The site on this EexN family lipoprotein posed a problem of mixed chemistry: its helices placed glutamates and small polar residues right beside hydrophobic side chains. A binder had to cover the nonpolar surface without leaving the neighboring charged and polar groups stripped of water and partners.

The target sequence: MSKYFLLVNIIISVITTSGCNDKTSVEWYVNNHDDLVAKYTECLLTDSWHDIACKNVRSAKNHEANELDIQEGLKVAQQELFEIRESLLVSDLNTLSK

The starting nanobody (VHH): QVQLQESGGGLVQAGGSLRLSCKASGIALRTYNTTWYRQAPGKERELVALISYRGLAVTVDSVKGRFTISRDNVQNTVYLEMNNLKPEDTAVYYCNAVNVHIGANYWGQGTQVTVSS

Modelled complex:
């Protein structure tokens, strides 16, 4: 069982991991669903769709939209967004109350 | 008694760095959404950065890439790491902690940041 079997596996792994992606590329988000959901949530909150990372994560979200972990993650993200927006409204109501 | 105490402000040259701290007593920040706001003279208070109780950290566009918000649950402290500071970052920086589930809202007294050109 040979050194050739191990070498083939090593070569295949190196080939399939072509290039280091920055953590904002479409390829990164397609392969890293936790980062996808977190960044997409940030972009929704800040409405920063002109930002390249936000454009890329939206493309990745559209590509992965049928994956169950994406659907579940986006549902949780919407709840978190609602709570963040409520927090900011509360902060604004009390910013000059002193 | 609940208290938020900001520290780490001061005078710094443009291009410099500061790290602000917001240390809490009487509450656990891990259950709060914590926000940094700033207010420059003659301007309205504005949002700078937020870290949610779940750990989502966001910054506004004007400081993106330069400021980072983080939380240390052991030290019960939220930080704002400010790099590549500009004169327009000059302001009083305020820490705010909100838990909407119990209706809690706390503010610190603020810390002055002055960036000279």
């Amino acid at each position: 069982m040979s050194k050739y079997f191990l070498l083939v596996n090593i070569i295949i792994s190196v080939i399939t991991t072509s290039g280091c992606n920055d953590k904002t590329s479409v390829e990164w988000y397609v392969n890293n669903h936790d980062d996808l959901v977190a960044k997409y949530t940030e972009c929704l909150l800040t409405d920063s769709w002109h930002d390249i990372a936000c454009k890329n994560v939206r493309s990745a979200k559209n590509h992965e939209a049928n994956e169950l972990d994406i659907q579940e993650g986006l549902k949780v993200a919407q709840q978190e967004l609602f709570e963040i927006r409520e927090s900011l409204l509360v902060s604004d109501l009390n910013t000059l109350s002193k | 008694q609940v208290q938020l105490q900001e520290s780490g402000g001061g005078l710094v040259q443009a291009g410099g760095s500061l790290r602000l701290s917001c240390k809490a007593s009487g509450i656990a920040l891990r259950t709060y959404n914590t926000t940094w706001y700033r207010q420059a003279p003659g301007k309205e208070r504005e949002l700078v950065a937020l870290i949610s109780y779940r750990g989502l950290a966001v910054t506004v566009d004007s400081v993106k890439g330069r400021f980072t918000i983080s939380r240390d649950n052991v030290q019960n402290t939220v930080y704002l790491e400010m790099n590549n500071l500009k004169p327009e970052d000059t302001a009083v920086y305020y820490c705010n902690a909100v838990n909407v589930h119990i209706g809690a809202n706390y503010w610190g007294q603020g810390t002055q940041v002055t960036v000279s050109s």

All structures and outcomes here were computed, and none was tested at the bench. Residues are numbered sequentially along each chain, not by an antibody scheme.

In the starting model, the nanobody's CDR2 lay against target L45, E80, E83, I84 and L88. CDR1 met target S87, CDR3 ran along target E83 to N94, and framework residues reached target S91 and T95. Each step made one or more swaps in the running best nanobody and was compared with it.

The first step was L56H in CDR2, where the leucine had rested against target T41 and E80. The swap was favored by the calculation and was carried forward. Histidine kept both contacts, reached target L45 and formed a hydrogen bond to E80, while binder R54 gained a salt bridge to the same glutamate. Binder V58 lost target E42, and binder K64 no longer sat near the like charge of target K39. A ring able both to pack and to hydrogen-bond probably suited this border between nonpolar and acidic surface.

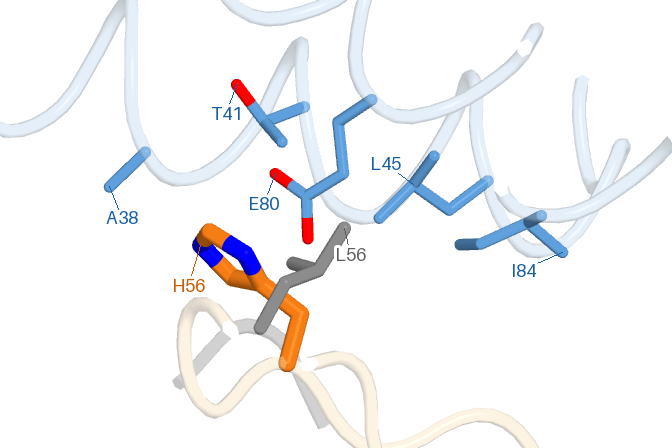
L56H near target T41, L45 and E80, with the old side chain gray, the new one orange and target residues blue. These views use one predicted model apiece and draw its polar contacts as dashes; the text goes by what most predictions agree on, which may be fewer bonds.

N33I replaced a CDR1 asparagine that touched target S87 and hydrogen-bonded to it. The swap was predicted to be neutral, so N33 stayed. Isoleucine lay against target E83, I84 and S87, but the hydrogen bond was gone, as were the links from binder Y53 to target E83 and binder R54 to target E80. Added packing may have roughly paid for the lost polar contacts.

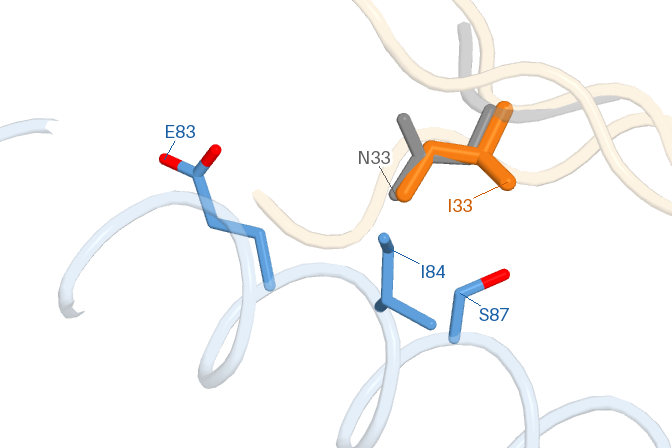
N33I with target E83, I84 and S87.

Y53R changed a CDR2 tyrosine that leaned on target E83 and shared a hydrogen bond with it. This was expected to enhance affinity, and it joined the running best. Arginine formed a salt bridge with E83, although binder R54 lost its bridge to target E80. The exchange suggested that position 53 was a particularly useful place for positive charge.

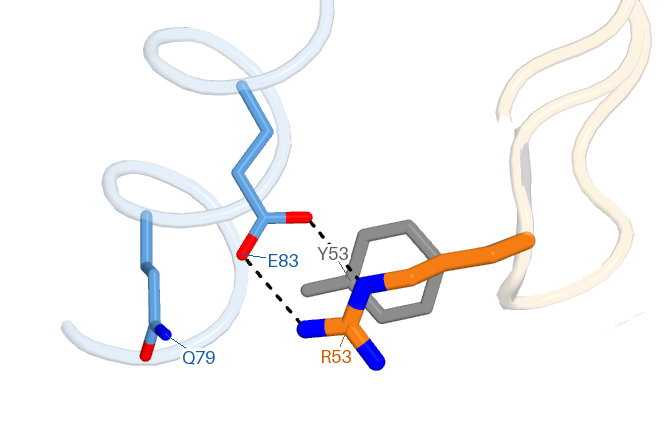
Y53R with target Q79 and E83.

L50F altered the CDR2 leucine that sat on target I84 and L88. The calculation strongly disfavored it, and leucine was retained. Phenylalanine kept only I84. Binder H101 lost its hydrogen bond and packing with target E83, and new salt bridges from binder R54 to target E80 and E83 did not compensate. The larger, rigid ring probably fitted this patch poorly and disturbed its neighbors.

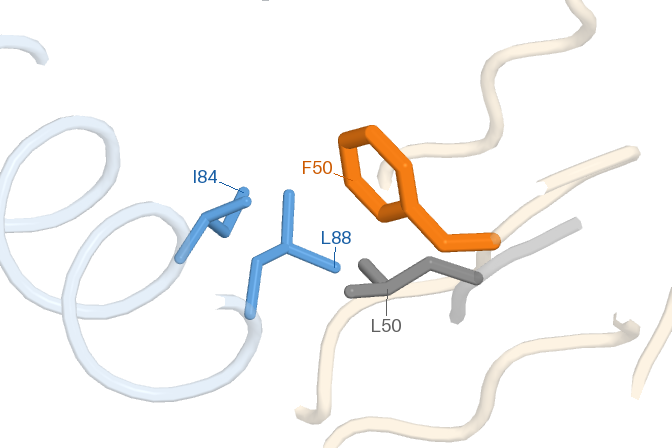
L50F with target I84 and L88.

S52D replaced a CDR2 serine that hydrogen-bonded to target E80 and nestled against E80 and I84. It was predicted to be deleterious and was dropped. Aspartate still touched I84 but put a negative charge close to E80, and binder H101 lost packing on target E83. Trading a hydrogen bond for repulsion between carboxylates was the likely cost.

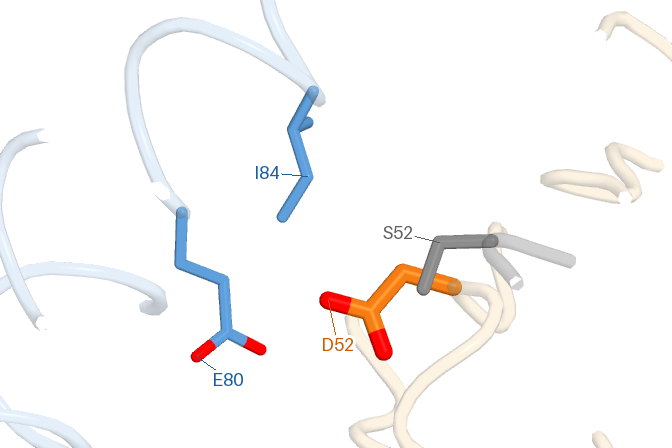
S52D with target E80 and I84.

T35N changed a CDR1 threonine that only grazed target L88. Affinity was expected to stay about the same, and T35 remained. Asparagine made a hydrogen bond to target S91 and binder Y37 gained one to target D92, while binder N33 lost its bond to target S87. Such bonds compete with water, which may explain why the rearrangement brought no clear gain.

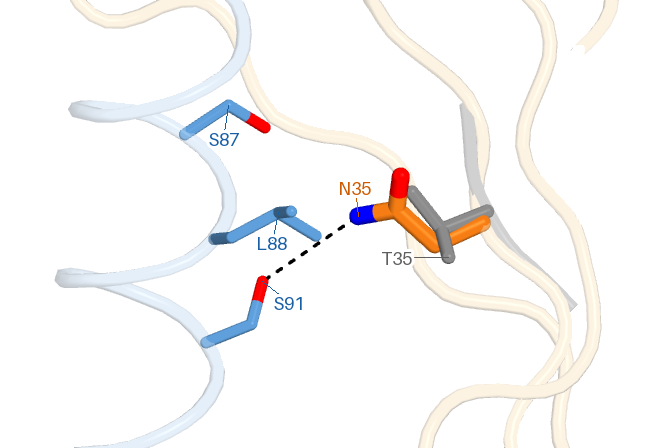
T35N with target S87, L88 and S91.

S52G returned to the serine that bonded to target E80 and touched I84. The swap was expected to reduce affinity sharply and was not kept. Glycine made only glancing contact with E80, and no other contacts changed. The serine's own hydrogen bond and packing therefore seemed important, though glycine may also have loosened the loop.

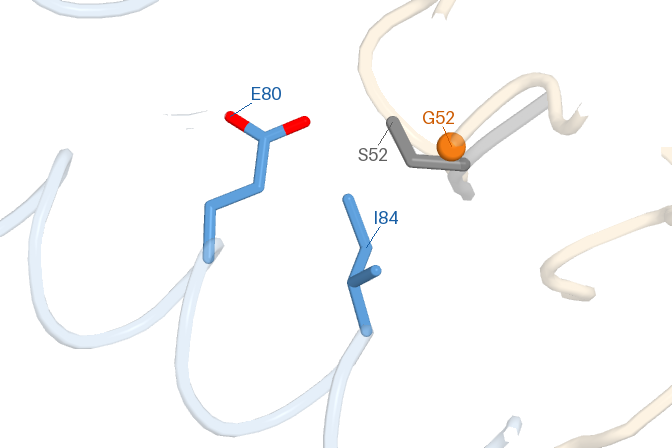
S52G with target E80 and I84.

The next step combined R53Q+R54G+V58K+N105M. Binder R53 had formed the salt bridge to target E83, R54 had lain along target V76 and E80, V58 had touched target L45, and N105 had touched target V90. The set was strongly disfavored by the calculation and was discarded. The nanobody could not be placed reliably, so there were no new contacts to interpret. Removing two arginines from an acidic surface was a plausible cause, but no single swap could be blamed.

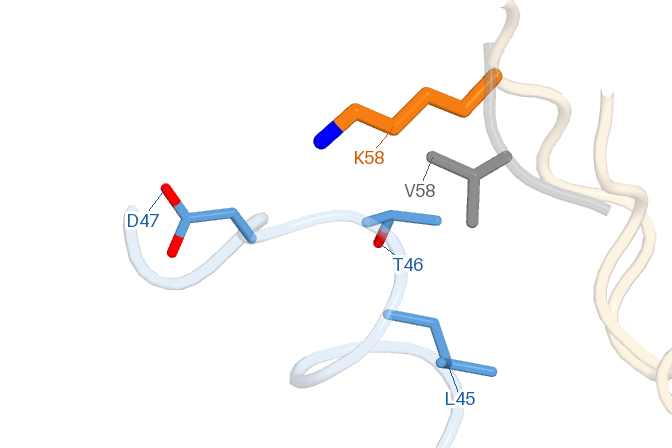
V58K with target L45, T46 and D47.

H56K exchanged the histidine that contacted target T41, L45 and E80 and hydrogen-bonded to E80. It was predicted to be highly deleterious, so H56 stayed. Lysine still lay against L45 and E80, but it lost T41 and made neither a hydrogen bond nor a salt bridge. Binder S52 also lost packing on target E80. Histidine's shape and bonding geometry apparently mattered more here than a positive charge.

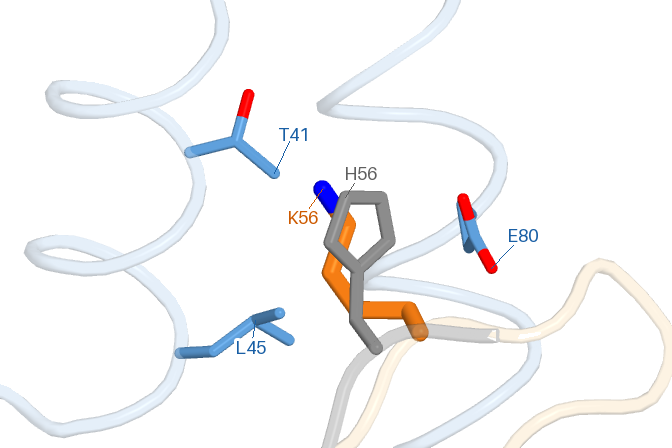
H56K with target T41, L45 and E80.

In CDR3, V100I+H101W+G103R+N105L came as one step. Binder V100 had rested on target E86 and S87, H101 had touched and hydrogen-bonded to target E83, G103 had no lasting contact, and N105 had met target V90. The combination was predicted to be beneficial and became the running best. I100 now covered target F82, E83 and E86, while W101 reached F82 and kept the packing and hydrogen bond with E83. L105 spanned target V90 and N94, and R103 found no steady partner. Binder W107 traded contact with target S91 for a hydrogen bond to N94. Covering more nonpolar surface while keeping E83 paired probably helped, although the credit could not be divided among the swaps.

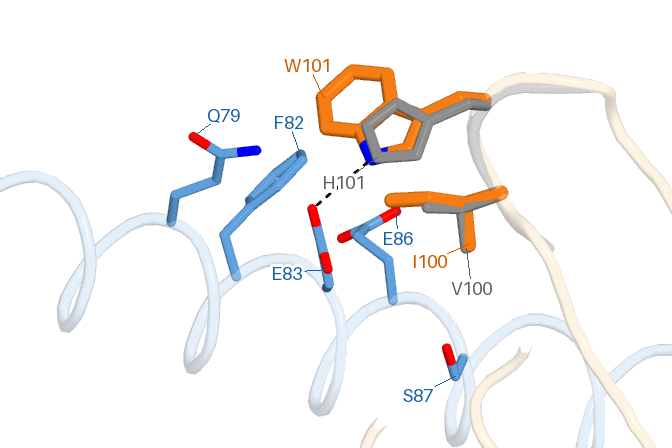
V100I+H101W with target F82, E83, E86 and S87.

H56L+I100V+W101F+L105N involved both CDR2 and CDR3. Binder H56 had touched target L45 and bonded to E80, I100 and W101 had shared target F82 and E83, and L105 had covered target V90 and N94. A large reduction in affinity was expected, and the running best was unchanged. L56 touched target E42 and E80, and F101 touched target E83, neither with a hydrogen bond. V100 returned to target E86 and S87, while N105 touched target V90 and bonded to its backbone. Losing both glutamate hydrogen bonds and the F82 contacts probably outweighed the gains, which included a salt bridge from binder K64 to target D51.

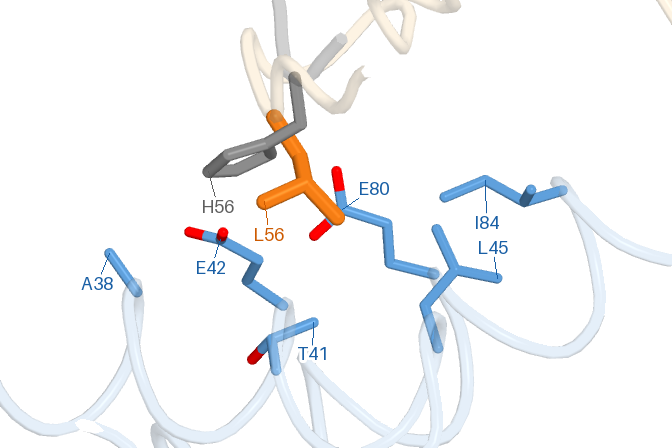
H56L with target T41, E42, L45 and E80.

N33F replaced the asparagine that by now hydrogen-bonded to both target S87 and the backbone of E83. The calculation disfavored it heavily, and N33 was kept. Phenylalanine lay on target I84 and S87 and made neither bond. Since isoleucine had been tolerated in an earlier design, lost polarity was probably not the whole explanation. The ring's bulk, or the loss of the newer backbone bond, may have made the difference.

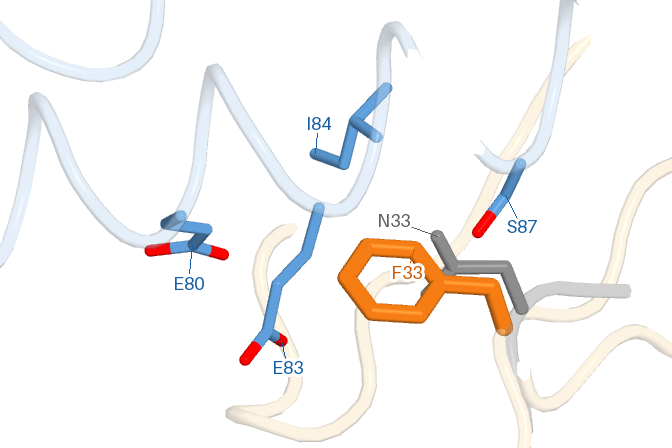
N33F with target E83, I84 and S87.

L50S revisited the leucine spanning target I84 and L88. It was expected to reduce affinity and was set aside. Serine merely brushed L88, and although binder T35 picked up contact there, binder N33 lost its bond to the backbone of target E83. Taken with L50F, this suggested that the patch called for a nonpolar side chain of about leucine's size.

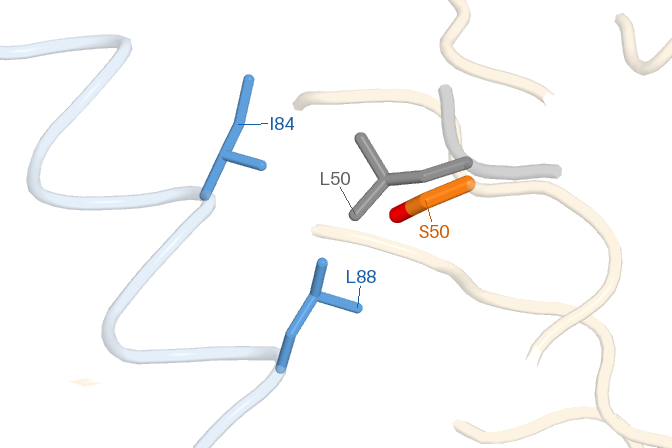
L50S with target I84 and L88.

Another step joined L50Y+V98T+W101Y+L105Y. Binder L50 had covered target I84 and L88, V98 had met target S87 and V90, W101 had engaged target F82 and E83, and L105 had touched target V90 and N94. The set was predicted to be strongly deleterious and was not adopted. Y50 kept both partners, and Y101 hydrogen-bonded to target Q79 and E83 but lost F82. T98 lost target V90, Y105 lost target N94, and binder N33 lost its backbone bond. More polar side chains may have weakened the nonpolar packing, though their separate effects were unresolved.

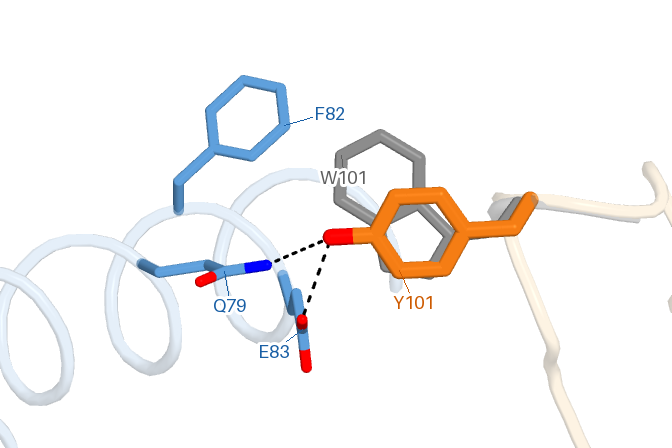
W101Y with target Q79, F82 and E83.

S52D was then tried alongside the revised CDR3, with the serine still bonded to target E80 and touching I84. It was strongly disfavored by the calculation, and serine stayed. Aspartate again touched I84 with its charge near E80, but this time the nanobody shifted on the target. Binder N33 lost its bond to the backbone of target E83, and binder R54 lost target V76. The same result in two backgrounds supported charge repulsion as the cause.

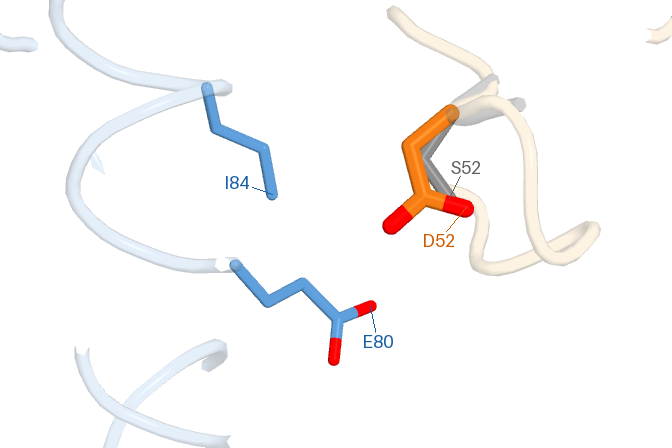
S52D with target E80 and I84, the old binder overlaid on the new pose.

H56V+N96L+V98N+W101K changed residues spread along the interface. Binder H56 had engaged target L45 and E80, N96 had hydrogen-bonded to target S91, V98 had rested on target S87 and V90, and W101 had engaged target F82 and E83. These swaps were expected to reduce affinity greatly and were rejected. No dependable binding geometry emerged, so contacts could not explain the result. Disturbing several polar and nonpolar pairings at once may have been too much.

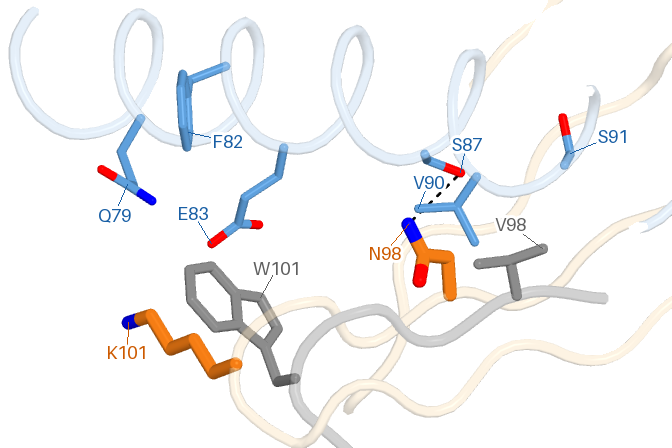
V98N+W101K with target F82, E83, S87 and V90.

The best design overall carried Y53R+L56H+V100I+H101W+G103R+N105L. The calculation strongly favored it over the starting nanobody, and its interface was predicted with confidence.

Its sequence: QVQLQESGGGLVQAGGSLRLSCKASGIALRTYNTTWYRQAPGKERELVALISRRGHAVTVDSVKGRFTISRDNVQNTVYLEMNNLKPEDTAVYYCNAVNIWIRALYWGQGTQVTVSS

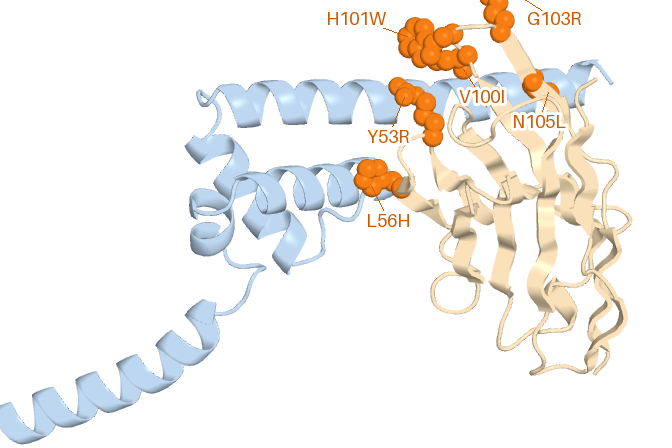
The whole final complex, with the target pale blue, the binder pale orange and side chains that differ from the start as orange spheres.

Taken together, the predictions favored a binder that gave target E80 and E83 well-placed partners while covering the nonpolar residues beside them. In CDR2, that meant serine at 52 and histidine at 56 to hydrogen-bond to target E80, arginine at 53 to pair with target E83, and leucine at 50 across target I84 and L88. In CDR3, the favored set had isoleucine at 100 and tryptophan at 101 on target F82, with the tryptophan also bonding to E83, and leucine at 105 on target V90 and N94. These were supported only as a group, together with R103, which had no evident contact role. Binder N96 and V98 supplied a hydrogen bond and nonpolar packing but were never varied alone, while binder position 33 accepted asparagine or, in an earlier design, isoleucine.

The predictions argued against an acid or glycine at binder position 52, phenylalanine at 33 or 50, serine at 50 and lysine at 56. Neither extra bulk nor positive charge was favored for its own sake: each appeared useful only where the side chain fitted the surface and reached a suitable partner.